# Mutations in a helical minibinder against an Actinoalloteichus alpha/beta hydrolase

Target sequence: MRDFGSETVRSGGPLVVEHGPPGGPAVLVLDPAGEANHGGLPGTWRSLAERVRVMWCRLPATEAGVESNAELLDELAEYGMPAYLVASGTATQDALLLGAVKWRLVRAVLLIEPDQEAADLDSPVPEGAVDRLVRELAARGVPTRIIRRDPAHSGDAVGAPLPLGHPEVVDQIITTMAELESAASELGGPGERPALTPQDWSRMRSGLADELRRVRRRRR

Starting binder, 67 residues: DEERRRERRRYRLNSWRRLLIILYEEFYEEADDDDEDEDDYYYYNLRTLEMFEFLFSLYLEMAASLA

This is the structural model for those sequences.
């Protein structure tokens, strides 16, 4: 009965941060590290959030957090498109489970460097559950994509997990969503509505690159 | 340490149970929607029951591993 809330506060600001147009593709982010703060998204997400509706949920320690995520998906679905679930690290099983429960409302699950080590020691999902969840989701048309640091690209073999705000993570999220949106368009989703063109996705990547150049030049 | 791990496991188990209830309630709600397209409606209800059974099986495995 003791409270978990007082120990889960990592930064100021609301548990859910929203940004982006109501009519675009939607993303629900499960952020166990609390990277969104002060009511804002990480800066590298700015360009994506100009065309994609982002709901960023800092995972609370309380049981109510799971129901809140399900309600957020219901809210996003009112705008007509299934949402993408994005999660990192310890939120991997939460994202897959939520996607399985709300599979009709989920376009895909994107897992950012899911923790492969003893992640099961502290959050003991049955052995092999991740693989089994991925298969069940795929059988229902909900693919799972794993985004990992590319050692050859970064030239760094150190296994430190990348945060959700890392520019390479954001770039791969944009790329992955663009690919999945293109595939959905070919299948002729009846809701129809090519919300974003390939040029829109390309502009999001260009905007991310511009943001990175701006940050690298900022030296006051 | 062990108390903190036990609390996290209990939290996970309760979260799983709540999601299962949500899924079960959605099955009920879909059974109420009738006239529009019986084949699609029946198809989705069956797929929902299959997912529920799968997740419930995982839930039982998780509960057993915590016992």
């Amino acid at each position: 009965m003791r409270d978990f809330g007082s120990e889960t506060v990592r930064s100021g600001g609301p548990l859910v941060v929203e940004h982006g147009p109501p009519g675009g593709p939607a993303v629900l982010v499960l952020d166990p590290a609390g990277e969104a703060n002060h009511g804002g998204l990480p800066g590298t997400w700015r360009s994506l959030a100009e065309r994609v509706r982002v709901m960023w949920c800092r995972l609370p320690a309380t049981e109510a957090g799971v129901e809140s995520n399900a309600e957020l998906l219901d809210e996003l679905a009112e705008y007509g498109m299934p949402a993408y679930l994005v999660a990192s690290g310890t939120a991997t099983q939460d994202a897959l489970l939520l996607g399985a429960v709300k599979w009709r409302l989920v376009r895909a699950v994107l897992l950012i460097e899911p923790d492969q080590e003893a992640a099961d020691l502290d959050s003991p999902v049955p052995e092999g559950a991740v693989d089994r969840l991925v298969r069940e989701l795929a059988a229902r048309g909900v693919p799972t994509r794993i985004i990992r640091r590319d050692p050859a690209h970064s030239g760094d073999a150190v296994g430190a997990p990348l945060p959700l705000g890392h520019p390479e993570v954001v770039d791969q999220i944009i790329t992955t969503m663009a690919e999945l949106e293109s595939a959905a368009s070919e299948l002729g989703g009846p809701g129809e509505r090519p919300a974003l063109t390939p040029q829109d996705w390309s502009r999001m990547r260009s905007g991310l690159a511009d943001e990175l150049r701006r940050v690298r030049r900022r030296r006051r | 340490d062990e108390e903190r791990r036990r609390e996290r496991r209990r939290y996970r188990l309760n979260s799983w149970r709540r999601l299962l209830i949500i899924l079960y309630e959605e099955f009920y709600e879909e059974a109420d929607d009738d006239d529009e397209d019986e084949d699609d409606y029946y198809y989705y209800n069956l797929r929902t029951l299959e997912m529920f059974e799968f997740l419930f099986s995982l839930y039982l495995e998780m509960a057993a591993s915590l016992a």

The site on the hydrolase centered on helical residues Val66, Leu97, Ala100, Val101, Trp103 and Leu133, beside a loop carrying Pro124, Val125 and Pro126. Charged side chains surrounded it, and the binder met it with two helices. All structures and outcomes here were computed, not measured.

## Trial 1: R12Q and E30D

With R12Q and E30D in place, the binder was predicted to roughly match the running best, the starting design, which was retained. In helix 1, Gln12 traded arginine's salt bridge to target Asp94 for contact with target Pro124. The shorter Asp30 still paired with target Arg104.

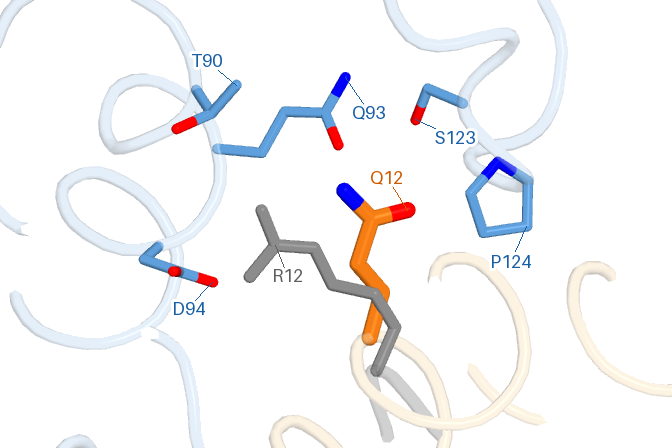
R12Q near target Asp94 and Pro124, with the old side chain gray, the new one orange and target residues blue. Dashes in these pictures mark polar contacts in a single prediction; the text goes by what most predictions agree on, which may be fewer bonds.

## Trial 2: L23I and L55E

The L23I and L55E changes decreased predicted affinity and were discarded. Leu23 in helix 1 had rested on target Val101, and Leu55 in helix 2 on target Leu97 and Ala100. The mutant could not be placed reliably. A carboxylate on that hydrophobic patch was a plausible cause, although isoleucine's different branching could also have mattered.

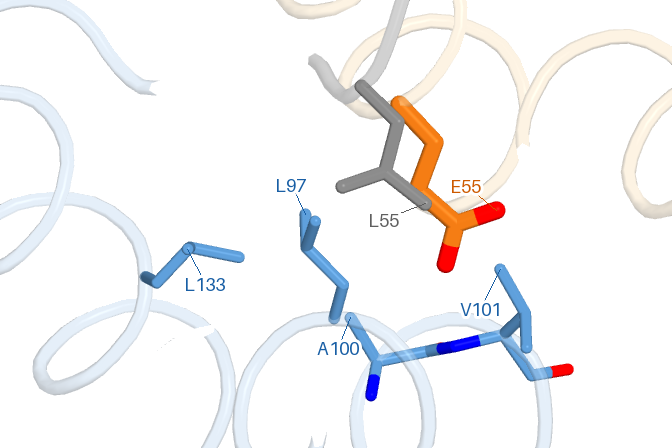
L55E with target Leu97, Ala100, Val101 and Leu133.

## Trial 3: R9Q, N14Q and Y44L

In the model, R9Q, N14Q and Y44L made little difference to binding, so none was kept. Gln9 stayed against target Pro124 and added a hydrogen bond to the backbone of target Leu121. Gln14 lost asparagine's hydrogen bond to target Glu63, and Leu44, in helix 2, lost tyrosine's contact with target Arg104. These contacts may have been minor, or the gains and losses may have canceled.

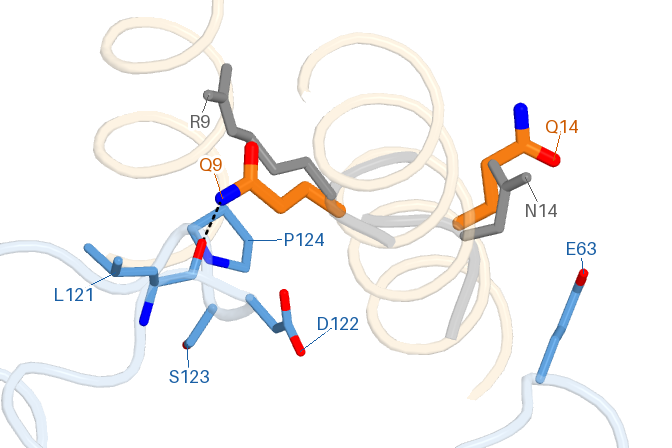
R9Q and N14Q with target Glu63, Leu121, Asp122 and Pro124.

## Trial 4: T48K, M51K and F54Q

With T48K, M51K and F54Q, the binder was predicted to fall far below the running best, and the set was dropped. Along helix 2, Thr48 had grazed target Trp103, Met51 had lain against target Ala100, Trp103 and Arg140, and Phe54 had covered target Arg132, Leu133 and Glu136. No trustworthy arrangement emerged for the mutant. Removing two hydrophobic side chains while adding positive charge near target arginines probably undermined this face.

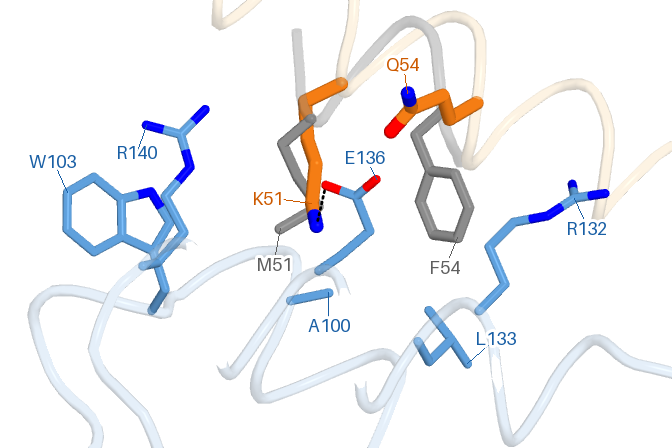
M51K and F54Q with target Ala100, Trp103, Leu133 and Arg140.

## Trial 5: R47N and S65M

The R47N and S65M changes increased predicted affinity, giving a new running best. In helix 2, Arg47 had held a positive charge close to target Arg140. Asn47 removed that charge while preserving a backbone hydrogen bond with the same residue. Ser65 had scarcely reached target Pro124, whereas Met65 lay across target Pro124, Val125 and Pro126. Less repulsion, more nonpolar contact or both could explain the gain.

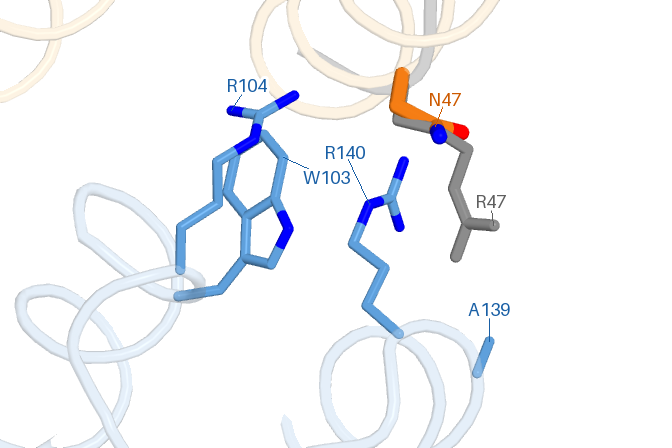
R47N with target Trp103, Arg104 and Arg140.

## Trial 6: R8N, E30D and E61Q

R8N, E30D and E61Q probably left binding about the same and were not adopted. Asn8 gave up a salt bridge to target Asp122. Gln61 lost one to target Arg132 but remained against target Pro126. Position 30 had no lasting target contact before or after. The salt bridges seemed dispensable, perhaps because water competes well for exposed charges.

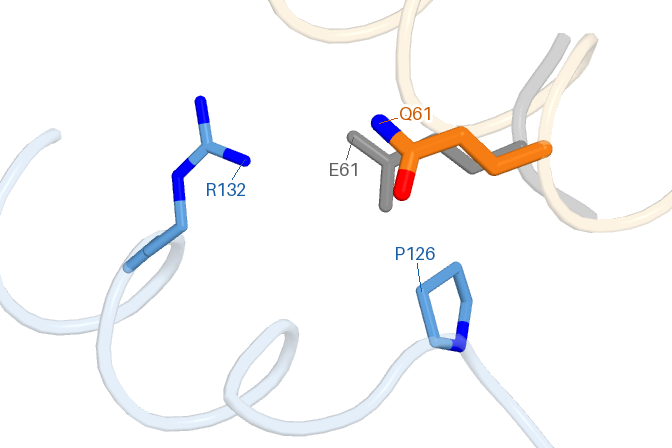
E61Q with target Pro126 and Arg132.

## Trial 7: R12K, S15T and E26D

With R12K, S15T and E26D, the modelled binder performed much like the running best, which stood. These conservative helix 1 mutations preserved the main interactions: Lys12 paired with target Asp94, Thr15 touched target Val66, and Asp26 paired with target Lys102. Asp26 also no longer put a negative charge near target Asp74, with no evident net benefit.

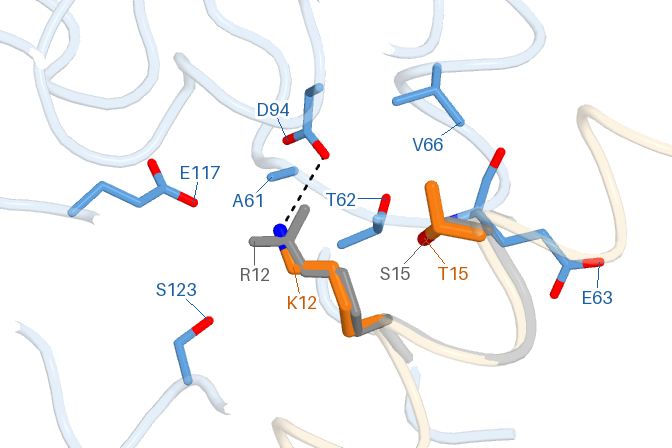
R12K and S15T with target Glu63, Val66 and Asp94.

## Trial 8: L19H and M51E

The L19H and M51E changes lowered computed affinity and were rejected. In helix 1, His19 touched the same target residues as leucine had, Val66, Leu97, Leu98 and Val101, but brought a polar ring into that hydrophobic cluster. Glu51 gained a salt bridge to target Arg140 and a hydrogen bond to target Trp103, while losing methionine's contact with target Ala100. The new bonds probably could not repay the cost of stripping water from polar groups at one or both positions.

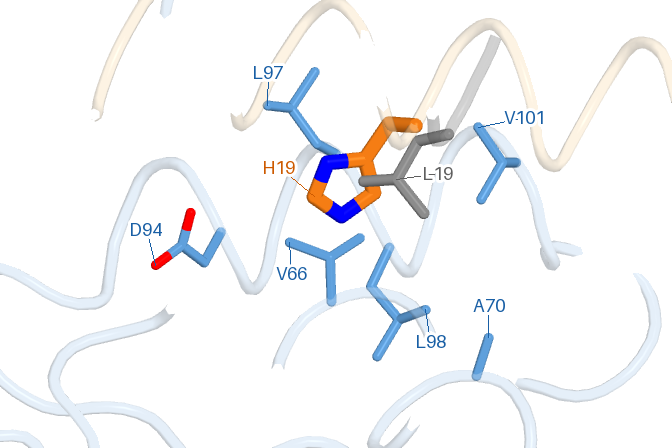
L19H with target Val66, Leu97, Leu98 and Val101.

## Trial 9: E26D and F54Y

E26D and F54Y were predicted to impair binding, and the running best stayed. Asp26 again paired with target Lys102. Tyr54 kept phenylalanine's contacts and hydrogen-bonded to the backbone of target Ala129, but binder Leu58 and Glu61 lost their interactions with target Arg132. Since E26D had been tolerated in trial 7, the added hydroxyl was the likelier cause, perhaps by disturbing its neighbors.

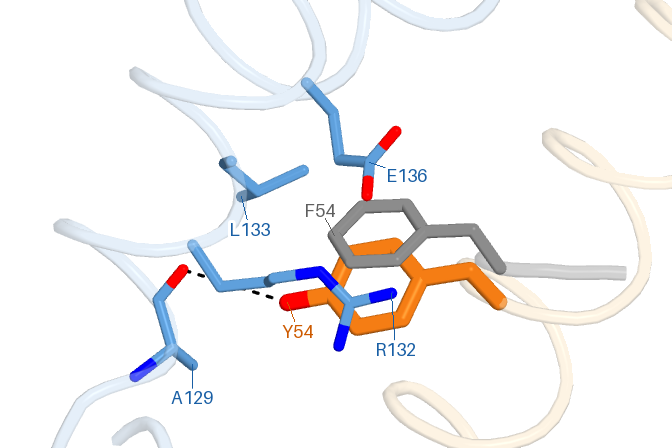
F54Y with target Ala129, Arg132, Leu133 and Glu136.

## Trial 10: R9F, M51Q and F54L

With R9F, M51Q and F54L, the binder was expected to underperform the running best and was set aside. Phe9 settled against target Pro124, where arginine had only brushed target Asp122. Gln51 hydrogen-bonded to target Glu136 and the Ala100 backbone but left Trp103. Leu54 touched only target Glu136, no longer reaching Arg132 or Leu133. Reduced hydrophobic coverage by helix 2 was a likely explanation.

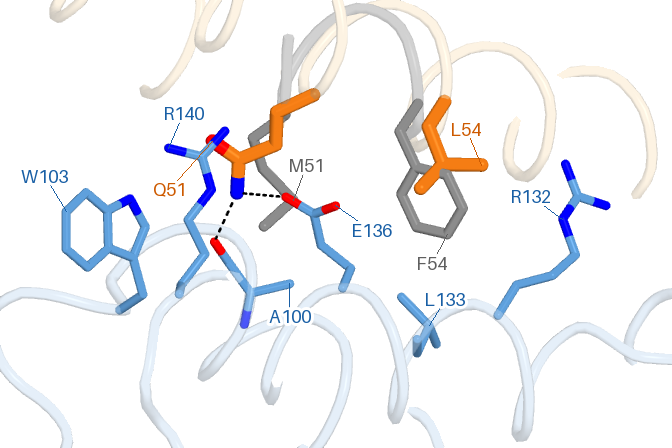
M51Q and F54L with target Trp103, Leu133, Glu136 and Arg140.

## Trial 11: R5E, R8Q and E30R

The R5E, R8Q and E30R changes barely altered predicted affinity and were not carried forward. Both arginines near the start of helix 1 lost their salt bridges to target Asp122, and Glu5 put a like charge beside it. Arg30, like the glutamate, found no stable partner. This edge of the interface seemed tolerant even of charge reversal.

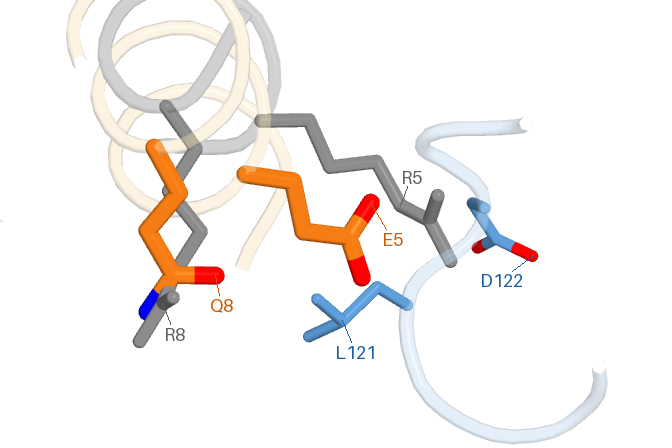
R5E and R8Q with target Leu121 and Asp122.

## Trial 12: R12Q and I22Y

R12Q and I22Y probably weakened binding, so both were dropped. Gln12 again lost the salt bridge to target Asp94. Ile22 had only skimmed the target, whereas Tyr22 pressed against target Ala70 and Lys102 and hydrogen-bonded to the lysine. Elsewhere, binder Tyr11 lost contact with target Thr62 and Glu63. The tolerance of R12Q in trial 1 cast suspicion on Tyr22, though its own contacts did not explain the decline.

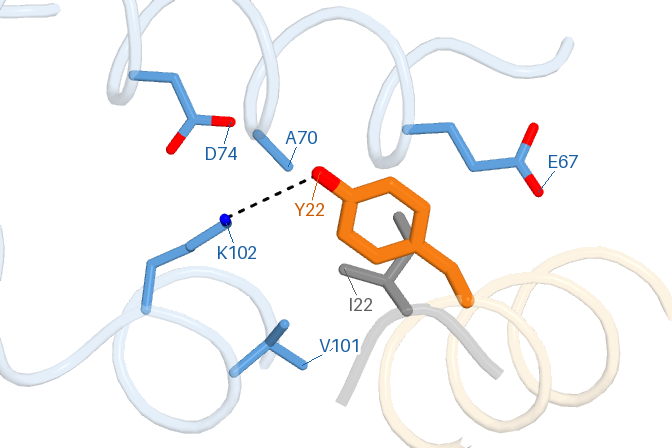
I22Y with target Glu67, Ala70, Val101 and Lys102.

## Trial 13: E30Y and M62Q

With E30Y and M62Q, the binder came out about level with the running best in the predictions and did not replace it. Position 30 still made no steady contact. In helix 2, Gln62 kept methionine's contact with target Pro126 and added hydrogen bonds to target Gln93 and the Pro124 backbone. Losses elsewhere, including binder Leu55 against target Leu97, may have offset them.

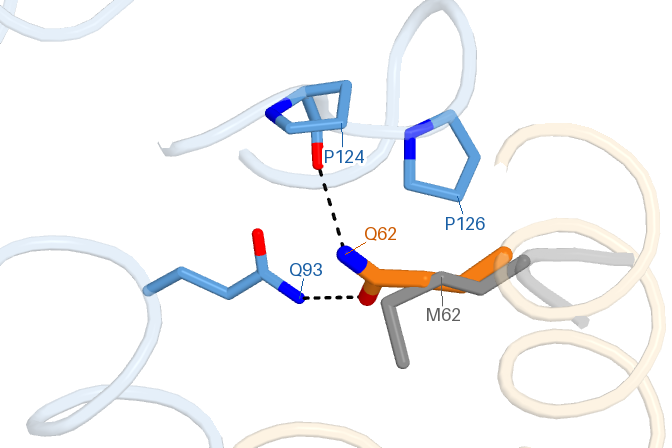
M62Q with target Gln93, Pro124 and Pro126.

## Trial 14: N47T and L66I

The N47T and L66I changes left computed affinity essentially unchanged and were not kept. Thr47 retained the backbone hydrogen bond with target Arg140 and added a hydrogen bond to target Arg104. Near the binder's C terminus, Ile66 touched target Pro124 more lightly than leucine had. Either small, neutral side chain seemed acceptable between the target's arginines.

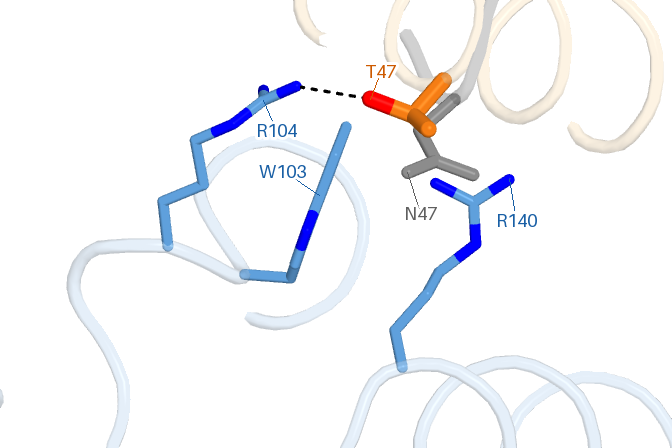
N47T with target Trp103, Arg104 and Arg140.

## Trial 15: S15R and W16F

S15R and W16F were predicted to improve binding, and both entered the running best. Arg15 kept serine's contact with target Val66 and formed a salt bridge to target Asp94, while binder Arg12 switched from Asp94 to target Glu117. Phe16 rested on target Leu97, as tryptophan had. The extra charge pairing in this acidic region may have helped, but the smaller ring could also have contributed.

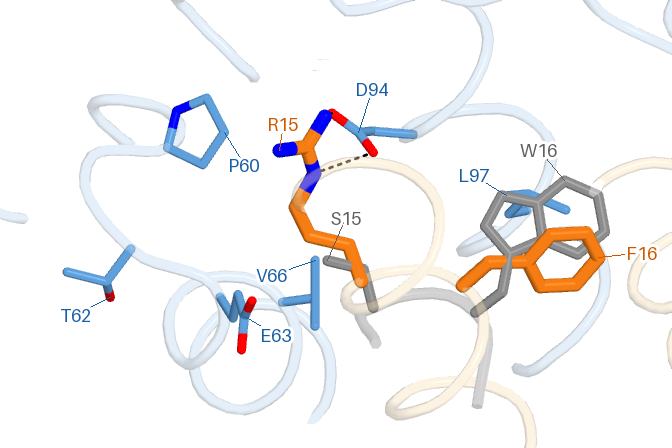
S15R and W16F with target Val66, Asp94 and Leu97.

## Trial 16: R12F, N14R and E26D

With R12F, N14R and E26D, the binder was predicted to outbind the running best and took its place. Phe12 exchanged arginine's salt bridge to target Glu117 for broad contact with target Gln93, Asp94, Leu97, Pro124 and Val125. Arg14 lay against target Glu63 without asparagine's hydrogen bond, and Asp26 still paired with target Lys102. The ring's added coverage was a plausible source of the gain, although R12F was never tested alone.

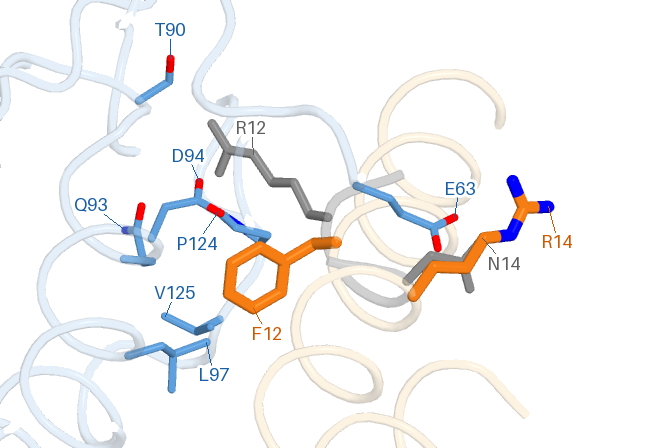
R12F and N14R with target Glu63, Asp94, Leu97, Pro124 and Val125.

## The best design

Final sequence: DEERRRERRRYFLRRFRRLLIILYEDFYEEADDDDEDEDDYYYYNLNTLEMFEFLFSLYLEMAAMLA

The best design overall carried R12F, N14R, S15R, W16F, E26D, R47N and S65M. It was predicted to bind far better than the start, with a confidently modelled interface.

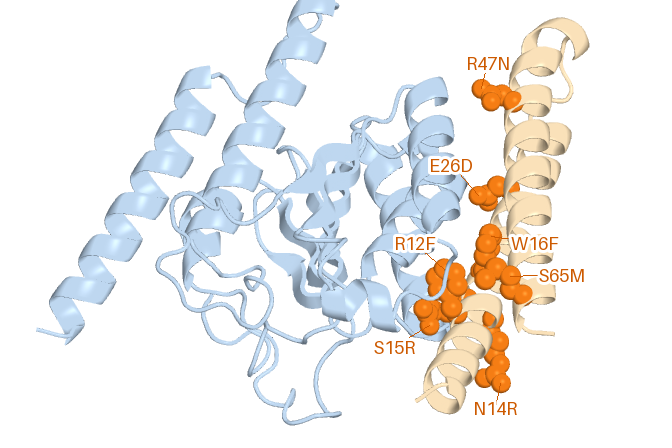
The final complex, with the target pale blue, the binder pale orange and side chains that differ from the start as orange spheres.

## What the predictions favored

Mutations always came in groups, so preferences at single positions remained inferences. The predictions favored a hydrophobic face on both binder helices. Phe12, Phe16, Leu19 and Leu23 covered the target's Leu97 and Val101 region, while Met51, Phe54, Leu55 and Leu58 covered target Ala100, Trp103 and Leu133. Met65 extended that face onto the target's proline loop.

Around this core, they favored arginine at binder position 15, paired with target Asp94, and a small neutral residue at 47, beside target Arg140. Binder positions 5, 8 and 30 tolerated varied side chains.

The changes to avoid were polar or charged residues at binder positions 19, 51 and 55, tyrosine at 22, and glutamine, tyrosine or leucine in place of Phe54. Each appeared only in designs predicted to bind worse, even when it added hydrogen bonds or a salt bridge.